# Side-chain substitutions in a nanobody against an Anaerococcus DNA-packaging protein

The largely helical site on this Anaerococcus DNA-packaging protein posed a mixed chemical problem: a binder had to cover exposed leucine, methionine, phenylalanine and valine while accommodating their polar and charged neighbours. All structures and outcomes described here were computed, not measured.

Target sequence: MKNAEKIDSLTTLVKQREGILNSVQDEYIKAIVEGVIKELEKQHGISVNLDDMDIFMLIVDMASFRYSNRDSIEGFPKHLEYRLRNFYINKSNDIEGE

Starting nanobody: DVQLVESGGGLVQPGGSLRLSCAASESIFGLYSMAWYRQGPGEQRELVAVILIDGDTIYADSVKGRFTISRDNAKNMVYLLMSNLRPEDTAVYYCNRIFGEPWGQGTQVTVSS

Computed backbone of the complex, before any changes:
């Protein structure tokens, strides 16, 4: 399993989304990415497959939100919550329909 | 201002193959994760394939096992090899860095009997 390389790639994509050009905050952003993965697994019961484009891009968007709103206690915006819910439903259906 | 030029599209029968190419006016492909997107008639542009900076690739479920993204950083080129094409793959295909602008003109792929 190459999750460590994919976690670094997720971190890089968060930086690309946020326009960050240096590496000063790399470990901080990586910790946010890892926290989002744990949140999906622990709080939502989703087995995270980093080869799944939908979950990969969801993690980037969730982590980017956490990074941009790091001084806020607000939850995720509704559009991210809907994507999470739809991924959960679609994953159950797609496994059966493969 | 980076210009993106997609090429290699065309009309193919179902089950056929095409290789799309993407050239950029500047050497950007080694600095960014790159992607192919597509936009069907009346649809929003959707992400099809990603090649990450480290060379790892990710595909939309609808194209897994049929499409291969690759790049040649020395030539500043990104490619999409499409095989076993289906009518639902009909779209204008675009390349870009992920979250990037501007967009090129795209290259039309039409899969029809």
């Amino acid at each position: 399993m190459k999750n460590a390389e994919k976690i670094d790639s997720l971190t890089t994509l968060v930086k690309q989304r946020e326009g960050i050009l240096n590496s000063v905050q790399d470990e901080y952003i990586k910790a946010i990415v890892e926290g989002v993965i744990k949140e999906l697994e622990k709080q939502h019961g989703i087995s995270v497959n980093l080869d799944d484009m939908d979950i990969f891009m969801l993690i980037v968007d969730m982590a980017s939100f956490r990074y941009s709103n790091r001084d806020s206690i607000e939850g995720f915006p509704k559009h991210l919550e809907y994507r999470l819910r739809n991924f959960y439903i679609n994953k159950s259906n797609d496994i059966e329909g493969e | 201002d980076v210009q993106l030029v997609e090429s290699g599209g065309g009309l193919v029968q179902p089950g056929g193959s095409l290789r799309l190419s993407c050239a950029a006016s500047e050497s950007i492909f080694g600095l960014y994760s790159m992607a192919w997107y597509r936009q069907g008639p009346g649809e929003q542009r959707e992400l099809v394939a990603v090649i990450l900076i480290d060379g790892d690739t990710i595909y939309a479920d609808s194209v897994k096992g049929r499409f291969t993204i690759s790049r040649d950083n020395a030539k500043n080129m990104v490619y999409l090899l499409m095989s076993n094409l289906r009518p639902e793959d009909t779209a204008v295909y675009y390349c870009n860095r992920i979250f990037g602008e501007p967009w090129g003109q795209g290259t039309q792929v039409t899969v029809s009997s």

Numbering is sequential along each chain, not by antibody convention. Initially, the nanobody's CDR2, CDR3 and framework covered target L13, M53, F56, M57 and V60, while CDR1 met target Q16. Each variant was built from and compared with the template, the best design up to that point.

## 1. I98F

I98F in CDR3 was predicted to destabilize the complex severely. Isoleucine had rested against target L13 and hydrogen-bonded through its backbone to target Q16. Phenylalanine gave no reliable binding arrangement, possibly because its ring was too large.

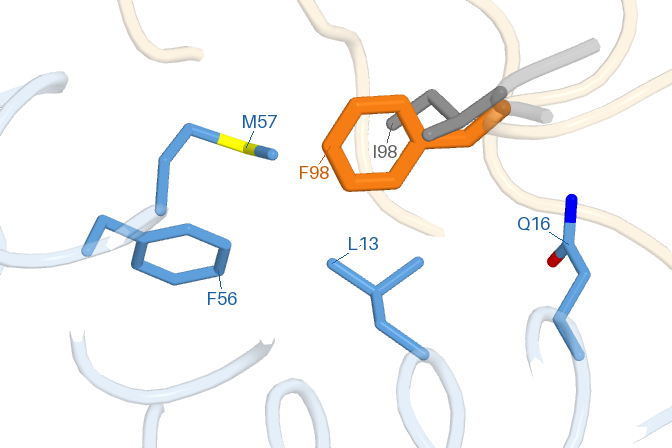
I98F beside target L13, Q16, F56 and M57, with the old side chain gray, the new one orange and target residues blue. Here and below, any dashes link polar atoms that lie close in one sampled model; the description keeps to bonds found in a majority of the models.

## 2. S33K/L52G

S33K/L52G came out far behind in the prediction. Binder S33 (CDR1) had made a backbone hydrogen bond to target Q16, and L52 (CDR2) had covered target L13 and F56. The variant could not be placed with confidence, and neither substitution could be singled out.

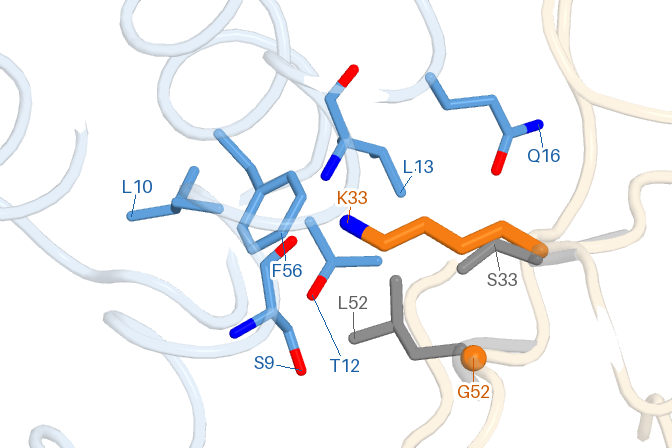
S33K/L52G overlaid on the template's pose near target L13, Q16 and F56.

## 3. D56N

D56N in CDR2 was predicted to be beneficial and entered the template. Aspartate had grazed target K6, whereas asparagine grazed target E5 and S9. Such marginal contacts explained little, although removing negative charge near target E5 may have helped.

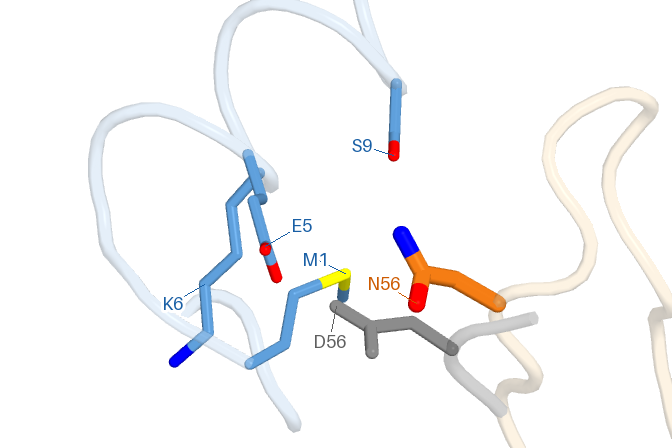
D56N with target M1, E5, K6 and S9.

## 4. Y32K

Y32K in CDR1 underperformed in silico. Lysine lay against target Q16, as tyrosine had, but binder F99 lost contact with target L13. That loss, or the added positive charge, may have been responsible.

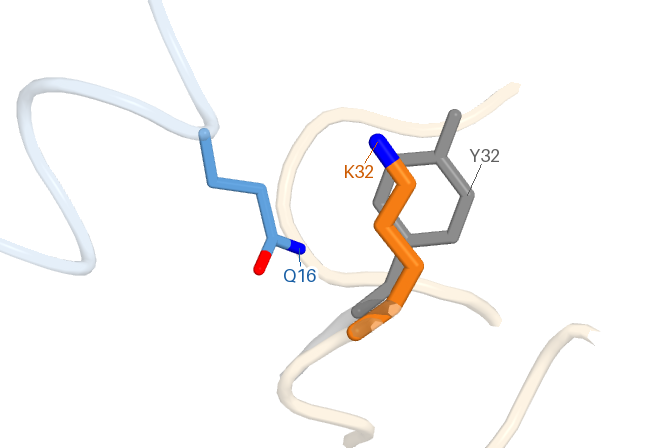
Y32K beside target Q16.

## 5. S33K

Alone, S33K was predicted to be strongly deleterious. Serine's backbone had bonded to target Q16, but with lysine no dependable complex emerged. A backbone so close to the target probably left little room for a long, charged side chain.

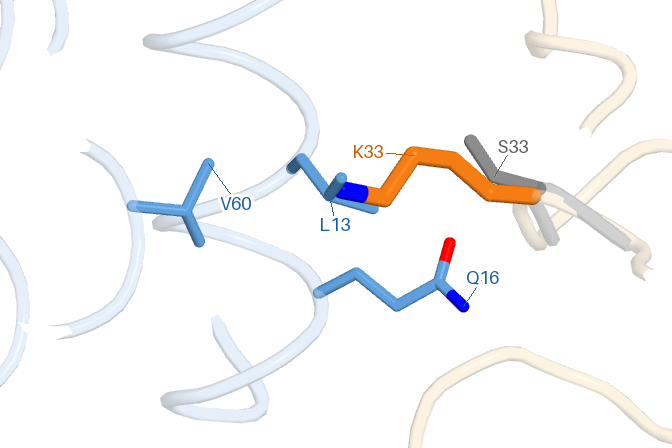
S33K overlaid on the template's pose near target L13, Q16 and V60.

## 6. S33Y

S33Y fell far behind the template in the prediction. The modelled interface, including the backbone bond to target Q16, became uncertain. Since uncharged tyrosine fared like lysine, size seemed the likelier cause.

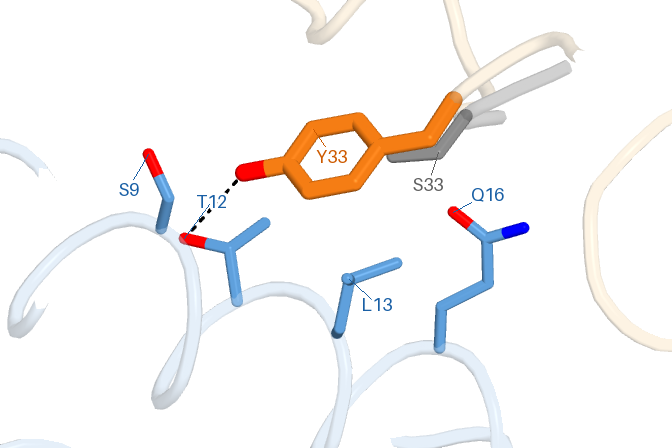
S33Y with target S9, T12, L13 and Q16.

## 7. I98V

I98V was predicted to stabilize the complex and was carried forward. Valine kept both the packing against target L13 and the backbone bond to target Q16. Together with I98F, this suggested a tight space suited to a smaller hydrophobic residue.

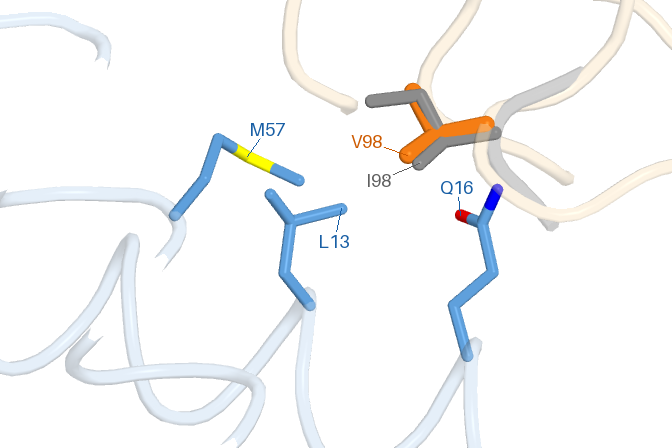
I98V near target L13, Q16 and M57, with the previous binder overlaid on the new pose.

## 8. Y32T/L52M

Y32T/L52M was predicted to be neutral and was not retained. Threonine only brushed target Q16, and methionine met target S9 and L13, whereas the template's leucine had met target F56. Binder S33 gained a hydrogen bond to target Q16 while binder D54 lost one to target S9, so the changes may have offset each other.

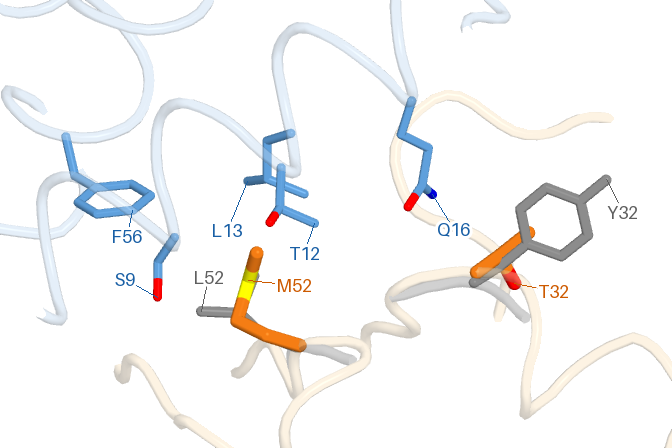
Y32T/L52M with target S9, L13, Q16 and F56.

## 9. F99Y

F99Y in CDR3 came out level in the prediction, leaving the template unchanged. Tyrosine preserved the ring's contacts with target R17, M57 and V60 and added a hydrogen bond to target D61. That bond may merely have repaid the cost of desolvating the hydroxyl.

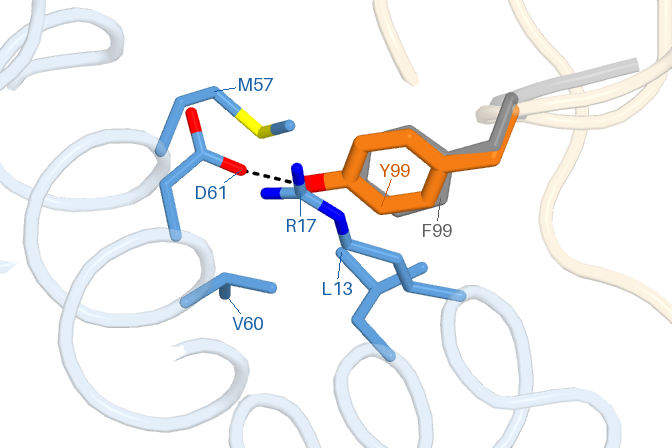
F99Y with target R17, M57, V60 and D61.

## 10. Y32N/S33A/L52F

Y32N/S33A/L52F outperformed the template in silico and replaced it. Asparagine still lay against target Q16, and alanine kept the backbone bond, which needs no serine hydroxyl. Phenylalanine extended position 52's reach from target F56 to S9, T12 and L13 as well, although binder I53 left target T12 and binder D54 lost its bond to target S9. The broader packing plausibly helped, but no substitution was tested alone.

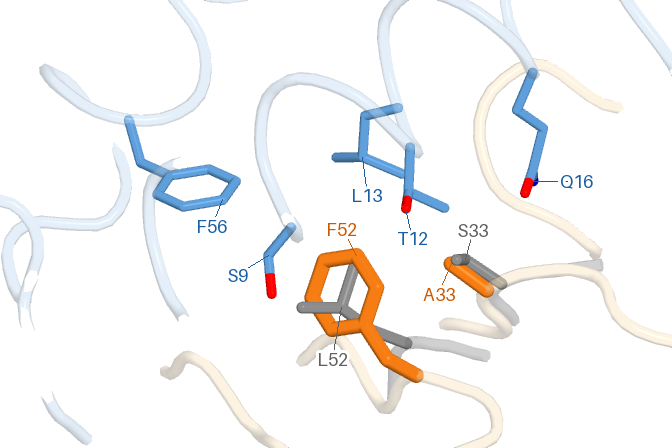
L52F and S33A with target S9, T12, L13, Q16 and F56.

## 11. N56F

N56F made no appreciable difference to predicted stability and was set aside. Asparagine had contacted target M1, whereas phenylalanine lay against target K6, S9 and F56. Binder F99 also reached target Q16. The contacts did not explain why wider coverage brought no gain.

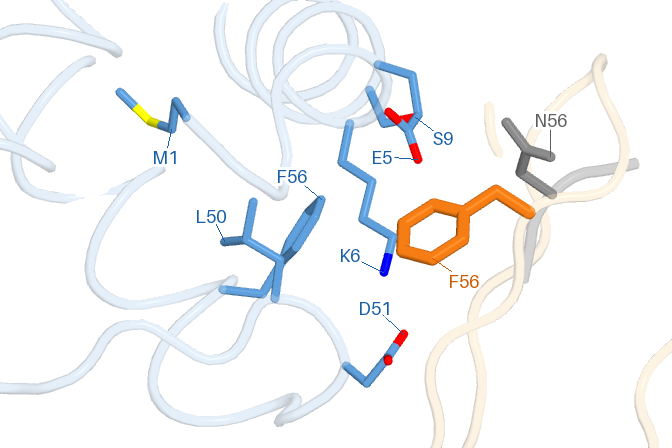
N56F with target M1, K6, S9 and F56.

## 12. G30S/L31G/N56F

G30S/L31G/N56F roughly matched the template in silico and was not adopted. In CDR1, position 30 still made no lasting contact, while G31 newly skimmed target Q16. Phenylalanine again exchanged target M1 for K6, S9 and F56. Binder F99 gained target Q16, and binder V50 lost target M53.

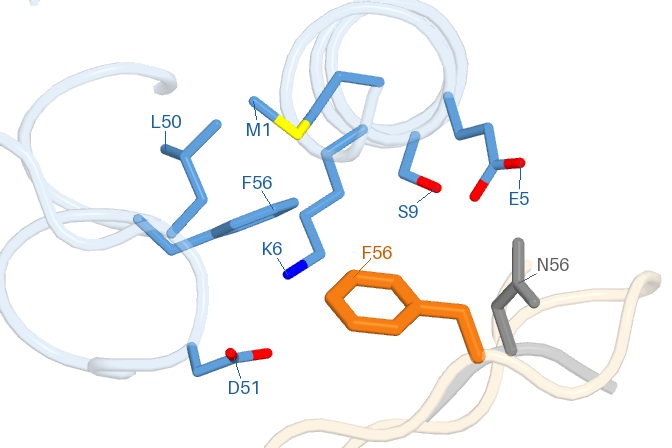
N56F in this variant, near target M1, K6, S9 and F56.

## 13. V98L

V98L was predicted to destabilize the complex. Leucine retained valine's contact with target L13 and backbone bond to target Q16, so the difference presumably lay in shape. All the residues tried here fitted a preference for compact, β-branched side chains.

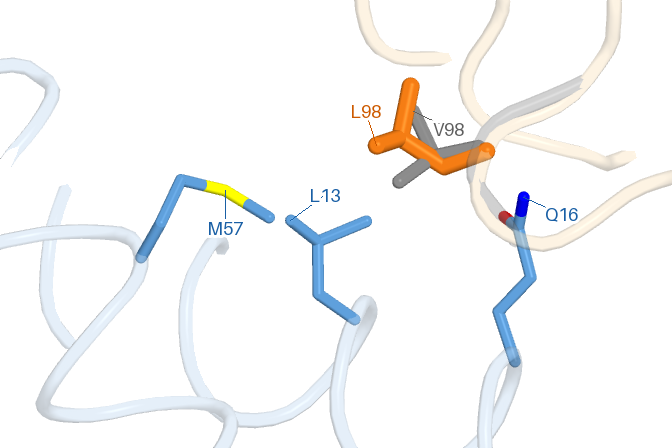
V98L with target L13, Q16 and M57.

## 14. I58L

The prediction for I58L in CDR2 was neutral, so isoleucine stayed. Both isomers covered target M53 and F56. Leucine added target D51 while binder V50 lost target M53, possibly an even exchange.

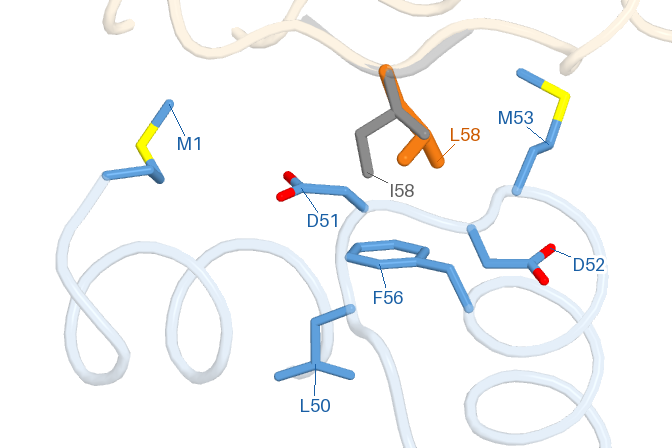
I58L with target D51, M53 and F56.

## 15. D54N/N56F

D54N/N56F came out ahead in the prediction and became the template. Binder D54 had lacked a steady partner, whereas N54 hydrogen-bonded to target S9 and the backbone of target E5. Phenylalanine again traded target M1 for K6, S9 and F56, and binder F99 gained target Q16.

Because N56F alone had been neutral, D54N appeared decisive, though it may have needed the neighbouring ring. Unlike a carboxylate, an amide can donate hydrogen bonds and would not repel target E5.

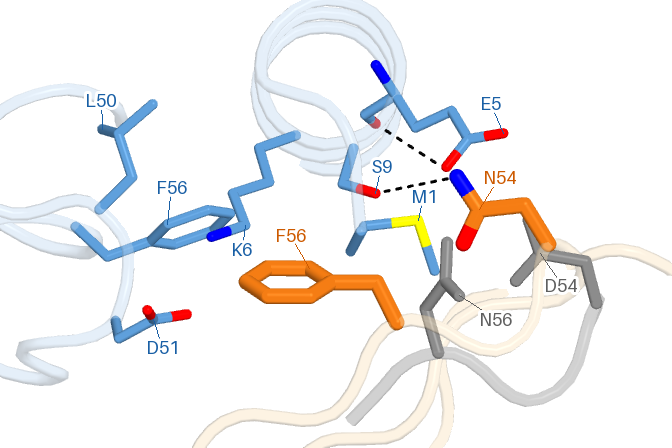
D54N/N56F with target E5, K6, S9 and F56.

## 16. N32S/F56M/F99Y

N32S/F56M/F99Y was predicted to be deleterious. Serine kept only a glancing contact with target Q16, while methionine retained the partners of binder F56. Tyrosine bonded to target D61 but gave up target L13 and Q16. Binder N54 also lost its hydrogen bonds, and binder V50 its contact with target M53. These losses could account for the decline, but could not be assigned to one substitution.

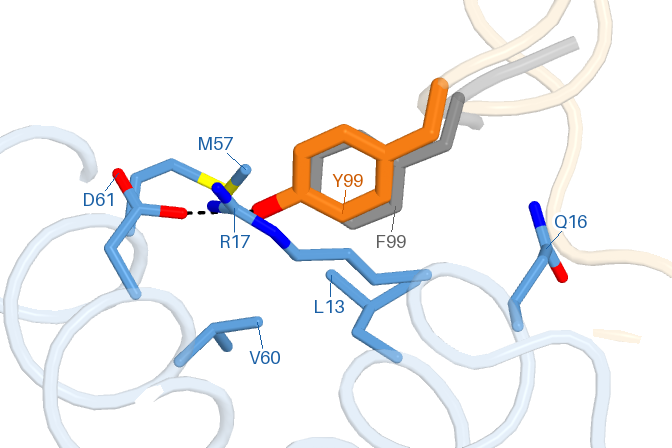
F99Y with target L13, Q16, R17, M57, V60 and D61.

## 17. F52W/N54D/I58V

F52W/N54D/I58V underperformed drastically in silico. In the template, F52 had spanned target S9, T12, L13 and F56, N54 had bonded to target E5 and S9, and I58 had covered target M53 and F56. The variant yielded no trustworthy arrangement. Crowding by tryptophan, restored negative charge and valine's shorter reach were all possible causes.

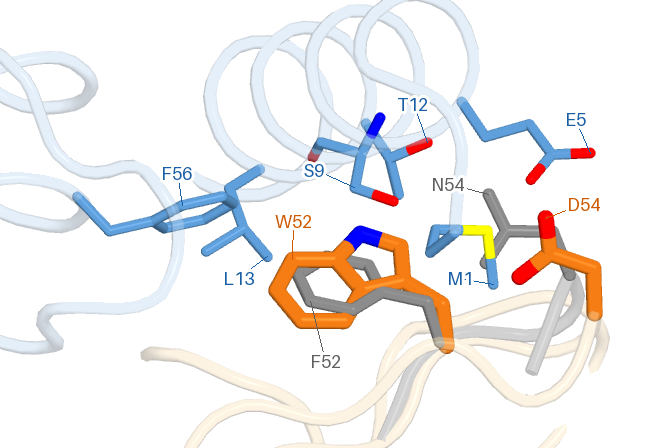
F52W and N54D overlaid on the template's pose near target E5, S9, T12, L13 and F56.

## Final design and site preferences

The best design was variant 15, which carried Y32N/S33A/L52F/D54N/D56F/I98V and came out far ahead of the starting nanobody, with a confidently predicted interface.

Final sequence: DVQLVESGGGLVQPGGSLRLSCAASESIFGLNAMAWYRQGPGEQRELVAVIFINGFTIYADSVKGRFTISRDNAKNMVYLLMSNLRPEDTAVYYCNRVFGEPWGQGTQVTVSS

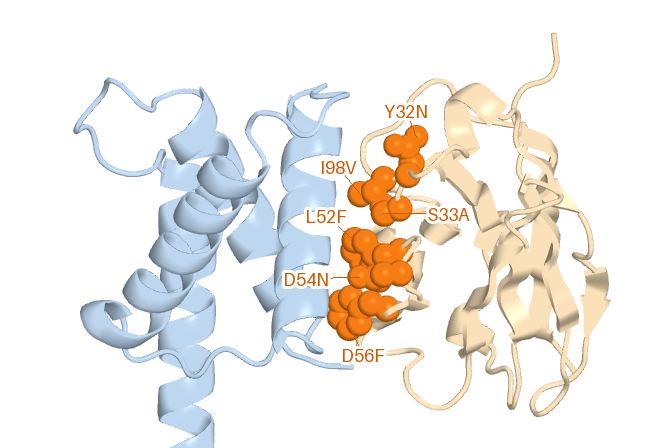
The final complex, with the target pale blue, the binder pale orange and side chains that differ from the start as orange spheres.

The predictions favored a hydrophobic centre. Binder F52 covered target L13 and F56, while binder F99 lay across target L13, Q16, R17, M57 and V60. The aliphatic binder residues L47, V50 and I58 surrounded target M53. Tyrosine at 99 and leucine at 58 were each tolerated without benefit.

Where the binder's backbone bonded to target Q16, the predictions favored small side chains: alanine or serine at 33 and valine at 98. At the polar edge, they favored the uncharged donor N54 facing target E5 and S9, paired with phenylalanine at binder position 56. Asparagine or tyrosine at 32 maintained packing against target Q16.

The predictions argued against lysine at binder position 32, lysine or tyrosine at 33, and leucine or phenylalanine at 98. Added contacts alone did not reliably raise predicted stability, and bulk at binder positions 33 and 98 was the clearest thing to avoid.